# Fitting a nanobody to a Xanthocytophaga thioredoxin family protein

Let's begin with a tyrosine. It sits on a helix of our target, a thioredoxin family protein from Xanthocytophaga, beside a cluster of hydrophobic side chains and an exposed strand. Our binder is a nanobody that approaches this surface mainly through its CDR3 loop. All structures here are models, and every effect on binding is a prediction that no experiment has checked.

Here is the target: MKKISELDFSNEVIQTDGLQIVHFYNPYSSHSNDTDMILEELYKTHNDVNFFKINLLHCGMLCDRYGISLPCVLVFENGVLQDLLQDVITKDTLVTKLTSLLSSN

And here is the starting nanobody: QVQLQESGGGLVQAGGSLKLSCTASGLIFSDYTMGWFRQIARKKREFVASITSIGGIPNYLDSVKGRFIISRDDAKNTLYLQMNSLKPEDTAVYYCAATRLQFILRNESLFDYWGQGTQVTVSS

Predicted starting complex, target first:
Amino acid sequence: MKKISELDFSNEVIQTDGLQIVHFYNPYSSHSNDTDMILEELYKTHNDVNFFKINLLHCGMLCDRYGISLPCVLVFENGVLQDLLQDVITKDTLVTKLTSLLSSN
Amino acid sequence: QVQLQESGGGLVQAGGSLKLSCTASGLIFSDYTMGWFRQIARKKREFVASITSIGGIPNYLDSVKGRFIISRDDAKNTLYLQMNSLKPEDTAVYYCAATRLQFILRNESLFDYWGQGTQVTVSS
């Protein structure tokens, strides 16, 4: 997965067409580490989806601007936020979401 | 306690216009993305329009684009929807909604606060 900074978010995610998955992670959270492992697995099998991760501890200005305060996974399609997933995120939940969005293409 | 109150609904002939208002209390209005949704009888609620706080970026359902204009007045804590060239298929209960997320978004599940709704009826 591509690790990006808050400065890259607008160009890489908002202004980019297609499907973007963005993990706002806390490196000290086991939930974030578990989510990261699931997303890395999905990254290997979904070449038509862009996967990004942003360190939540280093995105204060972005997080304030966009109303993000906790670890989460954001799903964007063509600059539009489709979903926000928090807390315990399962592989089945992510696969279901991706399948739904890709099939509506 | 957050409250959203819609007003301005009513009966109008096709081709006519209405302006809806939504007054917000119990939140810092300038921190919220605001949206309009509508519910046609026995159907799921449908996204109509949204407007971000930062940048005031509007987004519209394709079928209302060019006919409806969303706007906000942060000084009055009020959201508006100007509806022009109304069609019978625009007949619905219109809901105001609010979220802290500052993105262009359409999904009703991302909105935290909802109004009671106002009826708009467009006669042929």

Numbering runs sequentially along each chain, without an antibody scheme. Our tyrosine is Tyr66, and the binder's Phe103 nestles between it and the target's Phe9, Ile14, Ile68, Leu74, Phe76 and Leu81. The binder's Gln102 makes a backbone hydrogen bond with Tyr66, and the loop continues along the target strand from Val80 to Leu84. We compare each variant with the incumbent, the best design so far.

## I104N

With I104N, the variant ranks far lower than the starting design, which we keep. The binder's Ile104 lies against the target's Val80 and makes a backbone hydrogen bond with Leu81. With asparagine, the complex cannot be modeled reliably. Asparagine offers the same backbone groups, so the likely problem is a polar amide where a hydrocarbon covered Val80.

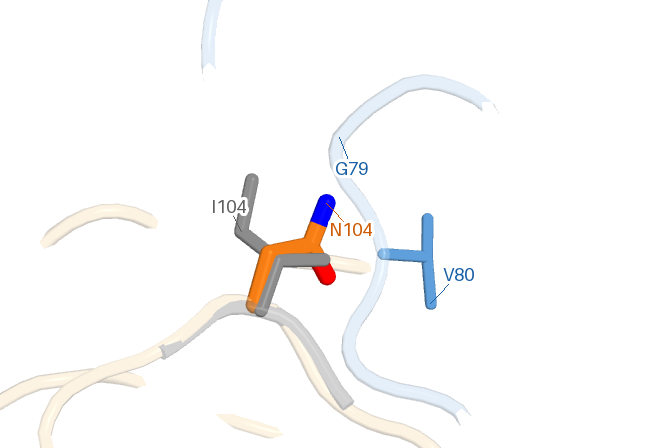
I104N beside the target's Gly79 and Val80, with the old side chain in gray, the new one in orange and target residues in blue. Only one of the repeated predictions is pictured each time, with dashes for its possible hydrogen bonds; the text goes by what most predictions agree on, which may be fewer bonds.

## I57R + I104L + L105I + S109R

I57R + I104L + L105I + S109R ranks higher and becomes the incumbent. Leu104 preserves the Val80 contact and the backbone bond, while Ile105 rests on the target's Leu81 as leucine did. Arg57, in CDR2, finds no lasting partner.

Where Ser109 had no regular contact, Arg109 forms a salt bridge with the target's Asp83, though close to the like-charged Lys97. The binder's unchanged Arg106 also settles against Val80. Either addition might help, but we cannot divide the credit among these mutations.

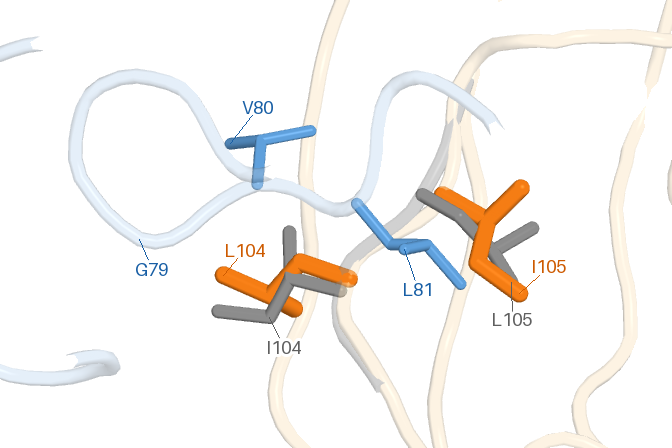
I104L and L105I with the target's Gly79, Val80 and Leu81.

## L110V

L110V drops far below the incumbent. The binder's Leu110 spans the target's Leu81, Asp83 and Leu84, whereas valine reaches only Leu84. Both are hydrophobic, so this looks like a matter of fit: the shorter side chain leaves part of the strand uncovered.

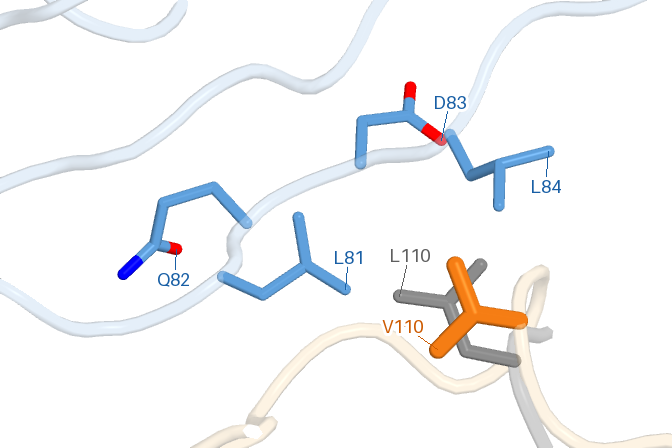
L110V beside the target strand from Leu81 to Leu84.

## D31T

D31T ranks about level, and the incumbent stays. Neither aspartate nor threonine at this CDR1 position engages the target consistently, which may be why removing the charge matters so little.

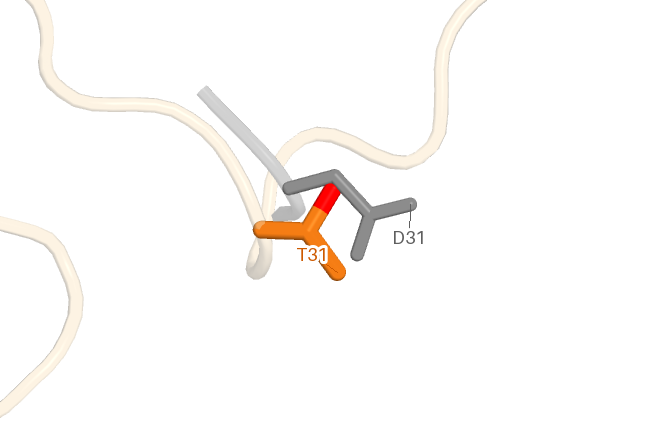
D31T, with no target residue near enough to draw.

## R100K + L101G + L104F + L110F

The variant R100K + L101G + L104F + L110F ranks much lower. In the incumbent, Arg100 grazes the target's Tyr66 and Gly67, Leu101 touches Leu84, and Leu104 and Leu110 lie along the strand. The variant has no dependable placement. Glycine removes a side chain and adds flexibility, while the phenylalanines may crowd the strand; any of these could contribute.

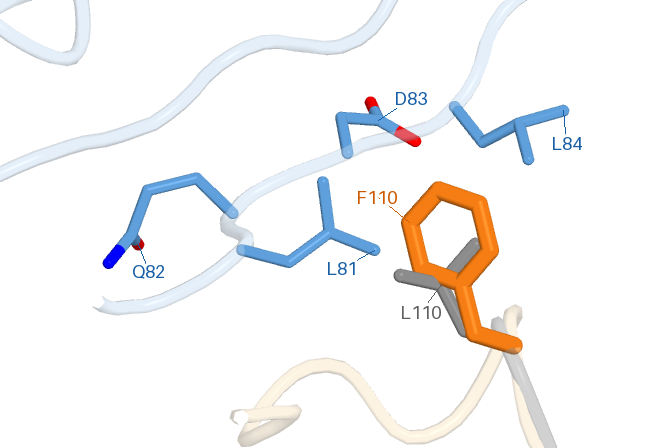
L110F laid onto the earlier design's pose, with the target's Leu81 to Leu84.

## L110W

On its own, L110W also ranks far lower. The model no longer settles on a complex, so we have nothing to compare with leucine's contacts to the target's Leu81, Asp83 and Leu84. If valine is too short, the rigid indole is plausibly too bulky. This position seems to select for shape as well as hydrophobicity.

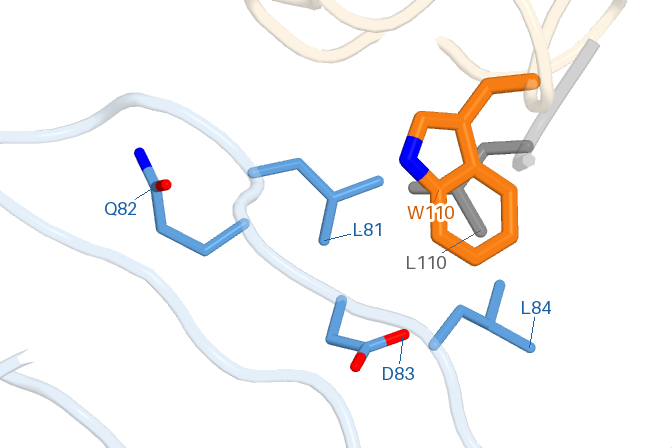
L110W alongside the target's Leu81, Gln82, Asp83 and Leu84.

## S53G

S53G ranks higher, and we carry it forward. Neither residue at this CDR2 position holds on to the target, so the contacts do not explain the gain. Glycine might let the loop relax next to the binder's Ile54, which touches the target's Arg65, but that is conjecture.

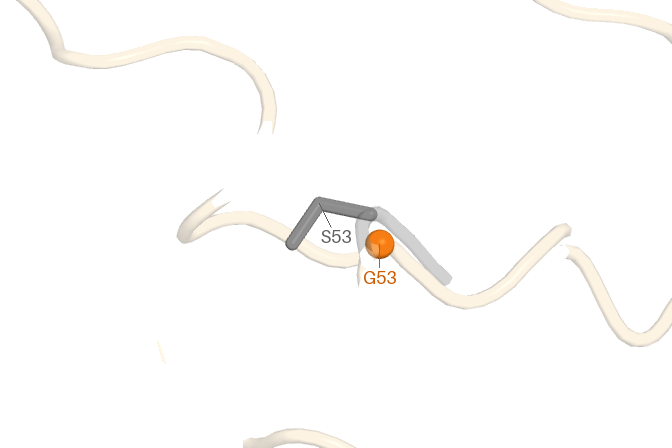
S53G, with no target residue within drawing distance.

## L101I + L104I + N107R + R109N

For L101I + L104I + N107R + R109N, the rank falls steeply. Yet most contacts survive. Ile101 still meets the target's Leu84, Ile104 keeps Val80 and the bond to Leu81, and Arg107 bonds to the Gln82 backbone as asparagine did.

The visible loss is the Asp83 salt bridge, since Asn109 only brushes that residue. Be careful about blaming it, though. Altered branching at 101 or a long, charged side chain at 107 could be costly even with the same partners.

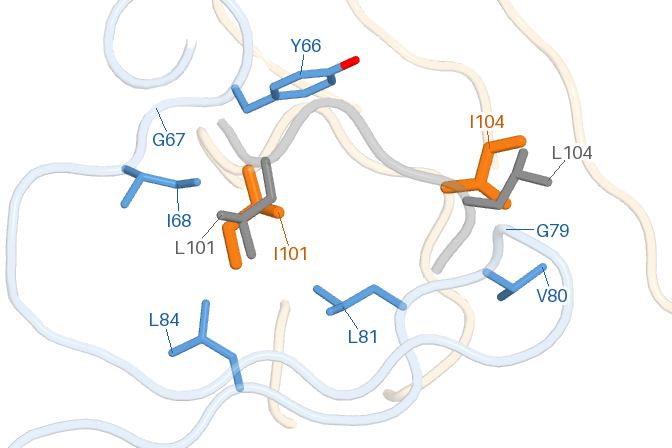
L104I and L101I among the target's Tyr66, Gly67, Ile68, Val80, Leu81 and Leu84.

## R100A + F103N + I105V + N107H

R100A + F103N + I105V + N107H lands well below the incumbent, with no trustworthy model of the complex. The chief suspect is F103N, which offers a small polar amide to the target's hydrophobic pocket around Tyr66 and Phe76. However, the variant also shortens the side chain on Leu81, replaces the hydrogen-bond partner of Gln82 and trims away the arginine that skims Asp64 to Gly67.

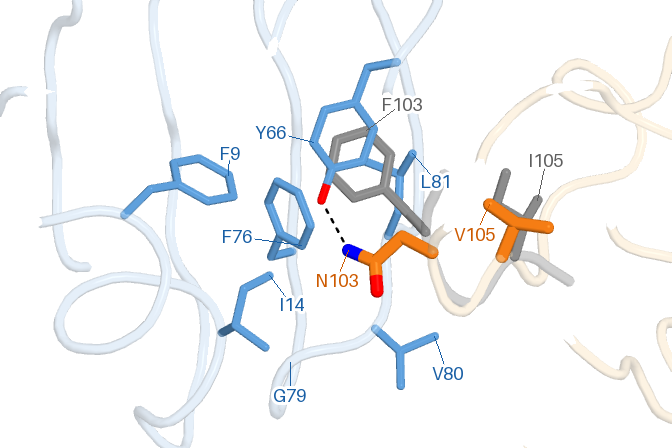
F103N and I105V with the target's Phe9, Ile14, Tyr66, Phe76, Val80 and Leu81.

## N59S + L101M + I105F

N59S + L101M + I105F ranks far lower too. Beforehand, the binder's Asn59 just reaches the target's Val80, Leu101 sits against Leu84, and Ile105 against Leu81. Afterward, the docking is uncertain. Methionine and phenylalanine are both hydrophobic, so a mismatch in shape is one possibility, although we cannot clear the serine.

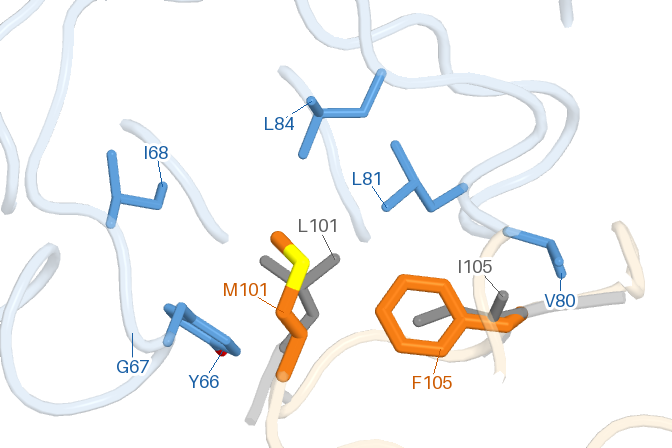
L101M and I105F near the target's Tyr66, Gly67, Ile68, Val80, Leu81 and Leu84.

## G55D + P58A + D112K

G55D + P58A + D112K ranks higher and takes over as incumbent. None of these positions touches the target persistently, before or after. What changes is that the binder's Ile54 now leans on Tyr66 as well as Arg65. Replacing a glycine and a proline could reshape CDR2 to allow this, but the charge reversal at 112 in CDR3 may also play a part.

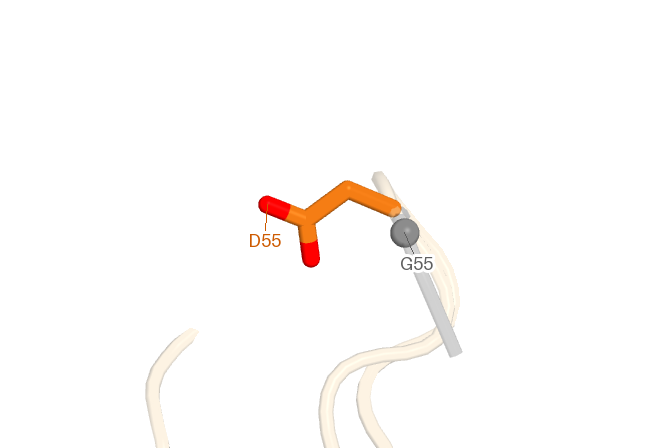
G55D, with no target residue close enough to show.

## I54L + N107Y + R109K

With I54L + N107Y + R109K, we get a much lower rank. Leu54 retains the target's Arg65 and Tyr66. Tyr107 lies against Gln82 and Asp83 but gives up asparagine's hydrogen bond to the Gln82 backbone, and Lys109 makes only glancing contact with Asp83. Two polar links disappear together, so this variant alone cannot tell us whether either causes the drop.

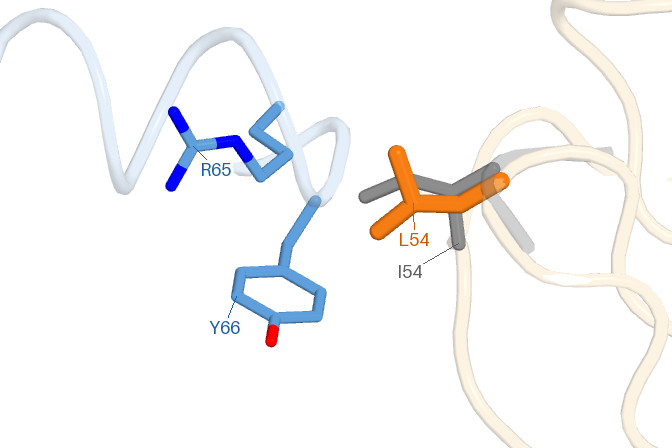
I54L next to the target's Arg65 and Tyr66.

## L101M + F103T + L104I + R106I

L101M + F103T + L104I + R106I ranks far beneath the incumbent, and its position on the target is unresolved. The original residues cover the target's Leu84, the Tyr66 pocket and, from both 104 and 106, Val80. Threonine is much too small to replace a phenyl ring, making F103T the likeliest cause, though it is not tested alone.

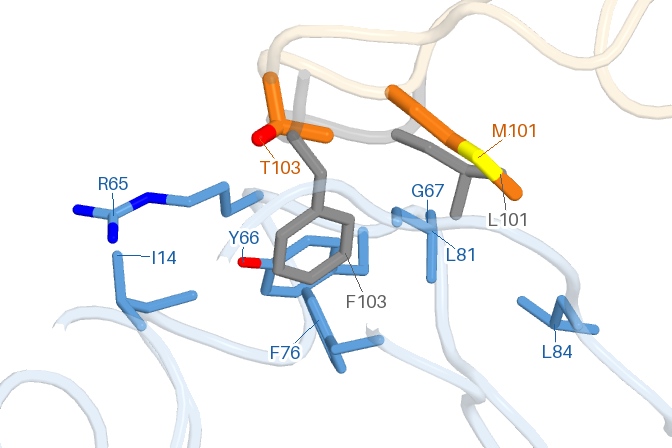
F103T and L101M with the target's Ile14, Arg65, Tyr66, Phe76, Leu81 and Leu84.

## R109K

By itself, R109K leaves the rank essentially unchanged, and we keep arginine. The salt bridge to the target's Asp83 vanishes, and lysine finds no regular replacement. So the bridge appears dispensable, perhaps because water competes for the charges and the target's Lys97 offsets the attraction. That shifts suspicion for the drop with I54L + N107Y + R109K toward positions 54 and 107.

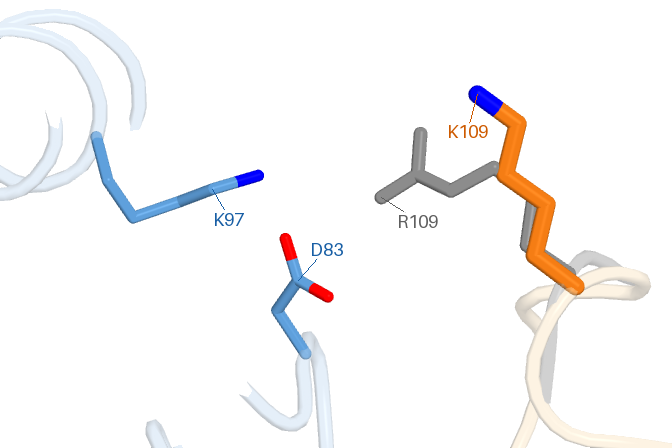
R109K with the target's Asp83 and Lys97.

## L101T + Q102V + I105N + N107W

A large fall in rank follows L101T + Q102V + I105N + N107W. The incumbent uses these positions to contact the target's Leu84, Tyr66, Leu81 and Gln82, respectively; the variant yields no convincing complex. Polar side chains now replace two hydrophobic ones, and an indole replaces a small hydrogen-bonding amide. The damage may well be shared.

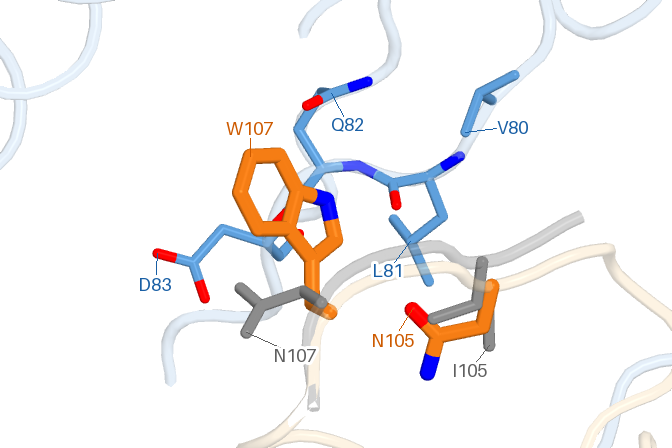
N107W and I105N laid onto the earlier design's pose, beside the target's Val80 to Asp83.

## L104V

L104V roughly ties with the incumbent, so leucine remains. Valine keeps both the contact with the target's Val80 and the backbone bond to Leu81. Notice that the same substitution is costly at 110. At 104, isoleucine, leucine and valine all make the same contacts, suggesting that aliphatic character matters more than length.

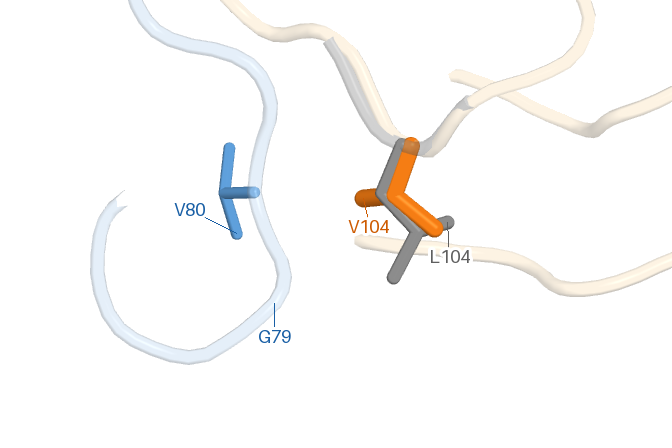
L104V beside the target's Gly79 and Val80.

## F103Y + L104R + I105S + L110D

F103Y + L104R + I105S + L110D ranks much lower, and no binding arrangement is predicted with certainty. The original side chains fill the target's pocket and cover Val80, Leu81 and Leu84. Every replacement adds polarity or charge, and Asp110 could also repel the target's Asp83. We cannot tell whether tyrosine alone would fit at 103.

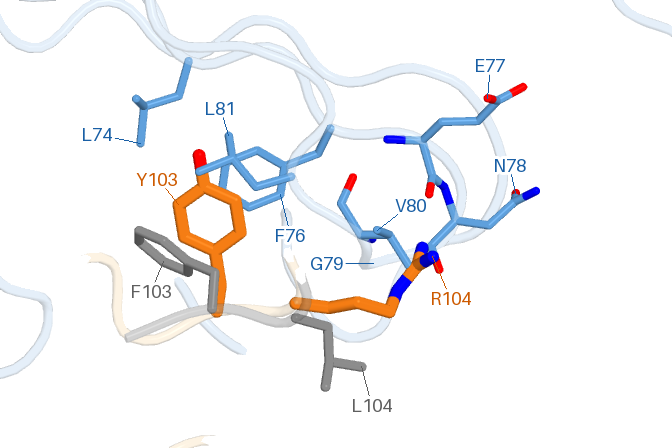
F103Y and L104R laid onto the earlier design's pose, with the target's Leu74 and Phe76 to Leu81.

## I54G + R57K + I105L + N107W

I54G + R57K + I105L + N107W comes in far below the incumbent, without a reliable docked structure. Glycine removes the side chain covering the target's Arg65 and Tyr66, and tryptophan displaces the asparagine bonded to Gln82. These seem likelier causes than the other mutations, since Arg57 only skims the target's Ile14 and Leu105 already sits on Leu81 in the starting design.

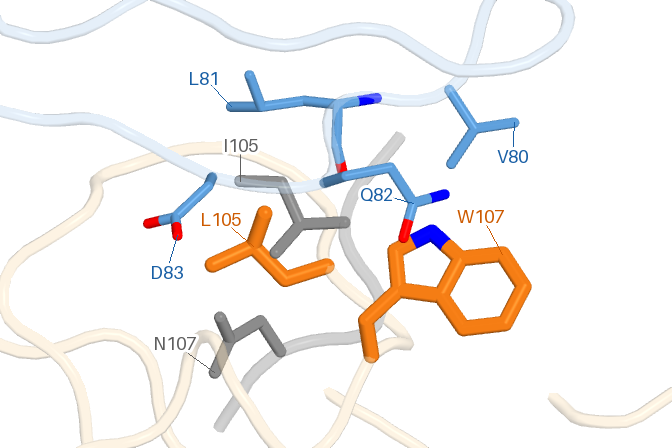
N107W and I105L along the target's Val80, Leu81, Gln82 and Asp83.

## What this target wants

The best design carries S53G + G55D + I57R + P58A + I104L + L105I + S109R + D112K. It ranks far higher than the start, and its interface is modeled with confidence.

Here is its sequence: QVQLQESGGGLVQAGGSLKLSCTASGLIFSDYTMGWFRQIARKKREFVASITGIDGRANYLDSVKGRFIISRDDAKNTLYLQMNSLKPEDTAVYYCAATRLQFLIRNERLFKYWGQGTQVTVSS

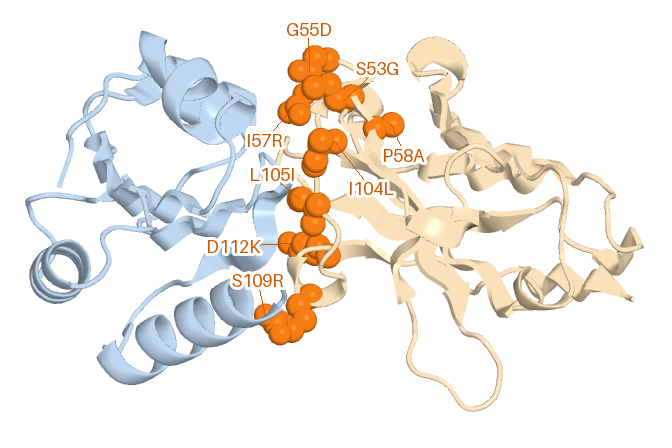
The whole final complex, with the target in pale blue, the binder in pale orange and side chains that differ from the start as orange spheres.

The predictions favor a hydrophobic CDR3 held in register by hydrogen bonds to the target's backbone, from binder residue 102 to Tyr66, 104 to Leu81 and 107 to Gln82. Phe103 fills the pocket beside Tyr66. Position 104 wants an aliphatic side chain over Val80, and 110 favors leucine across Leu81, Asp83 and Leu84. These last two preferences have the firmest support, because single mutations test them.

Around that core, the models favor keeping Leu101 on the target's Leu84, isoleucine or leucine at 105 on Leu81, a compact asparagine at 107, and Ile54 against Arg65 and Tyr66. Arg106 adds contact with Val80, while the Arg109 salt bridge appears optional. CDR2 positions that make no direct contact are worth exploring, with Gly53 the clearest example.

What the predictions discourage is a polar residue at 104, a smaller or much bulkier one at 110 and, on the weaker evidence of combined mutations, small polar replacements for Phe103 or large side chains at 107.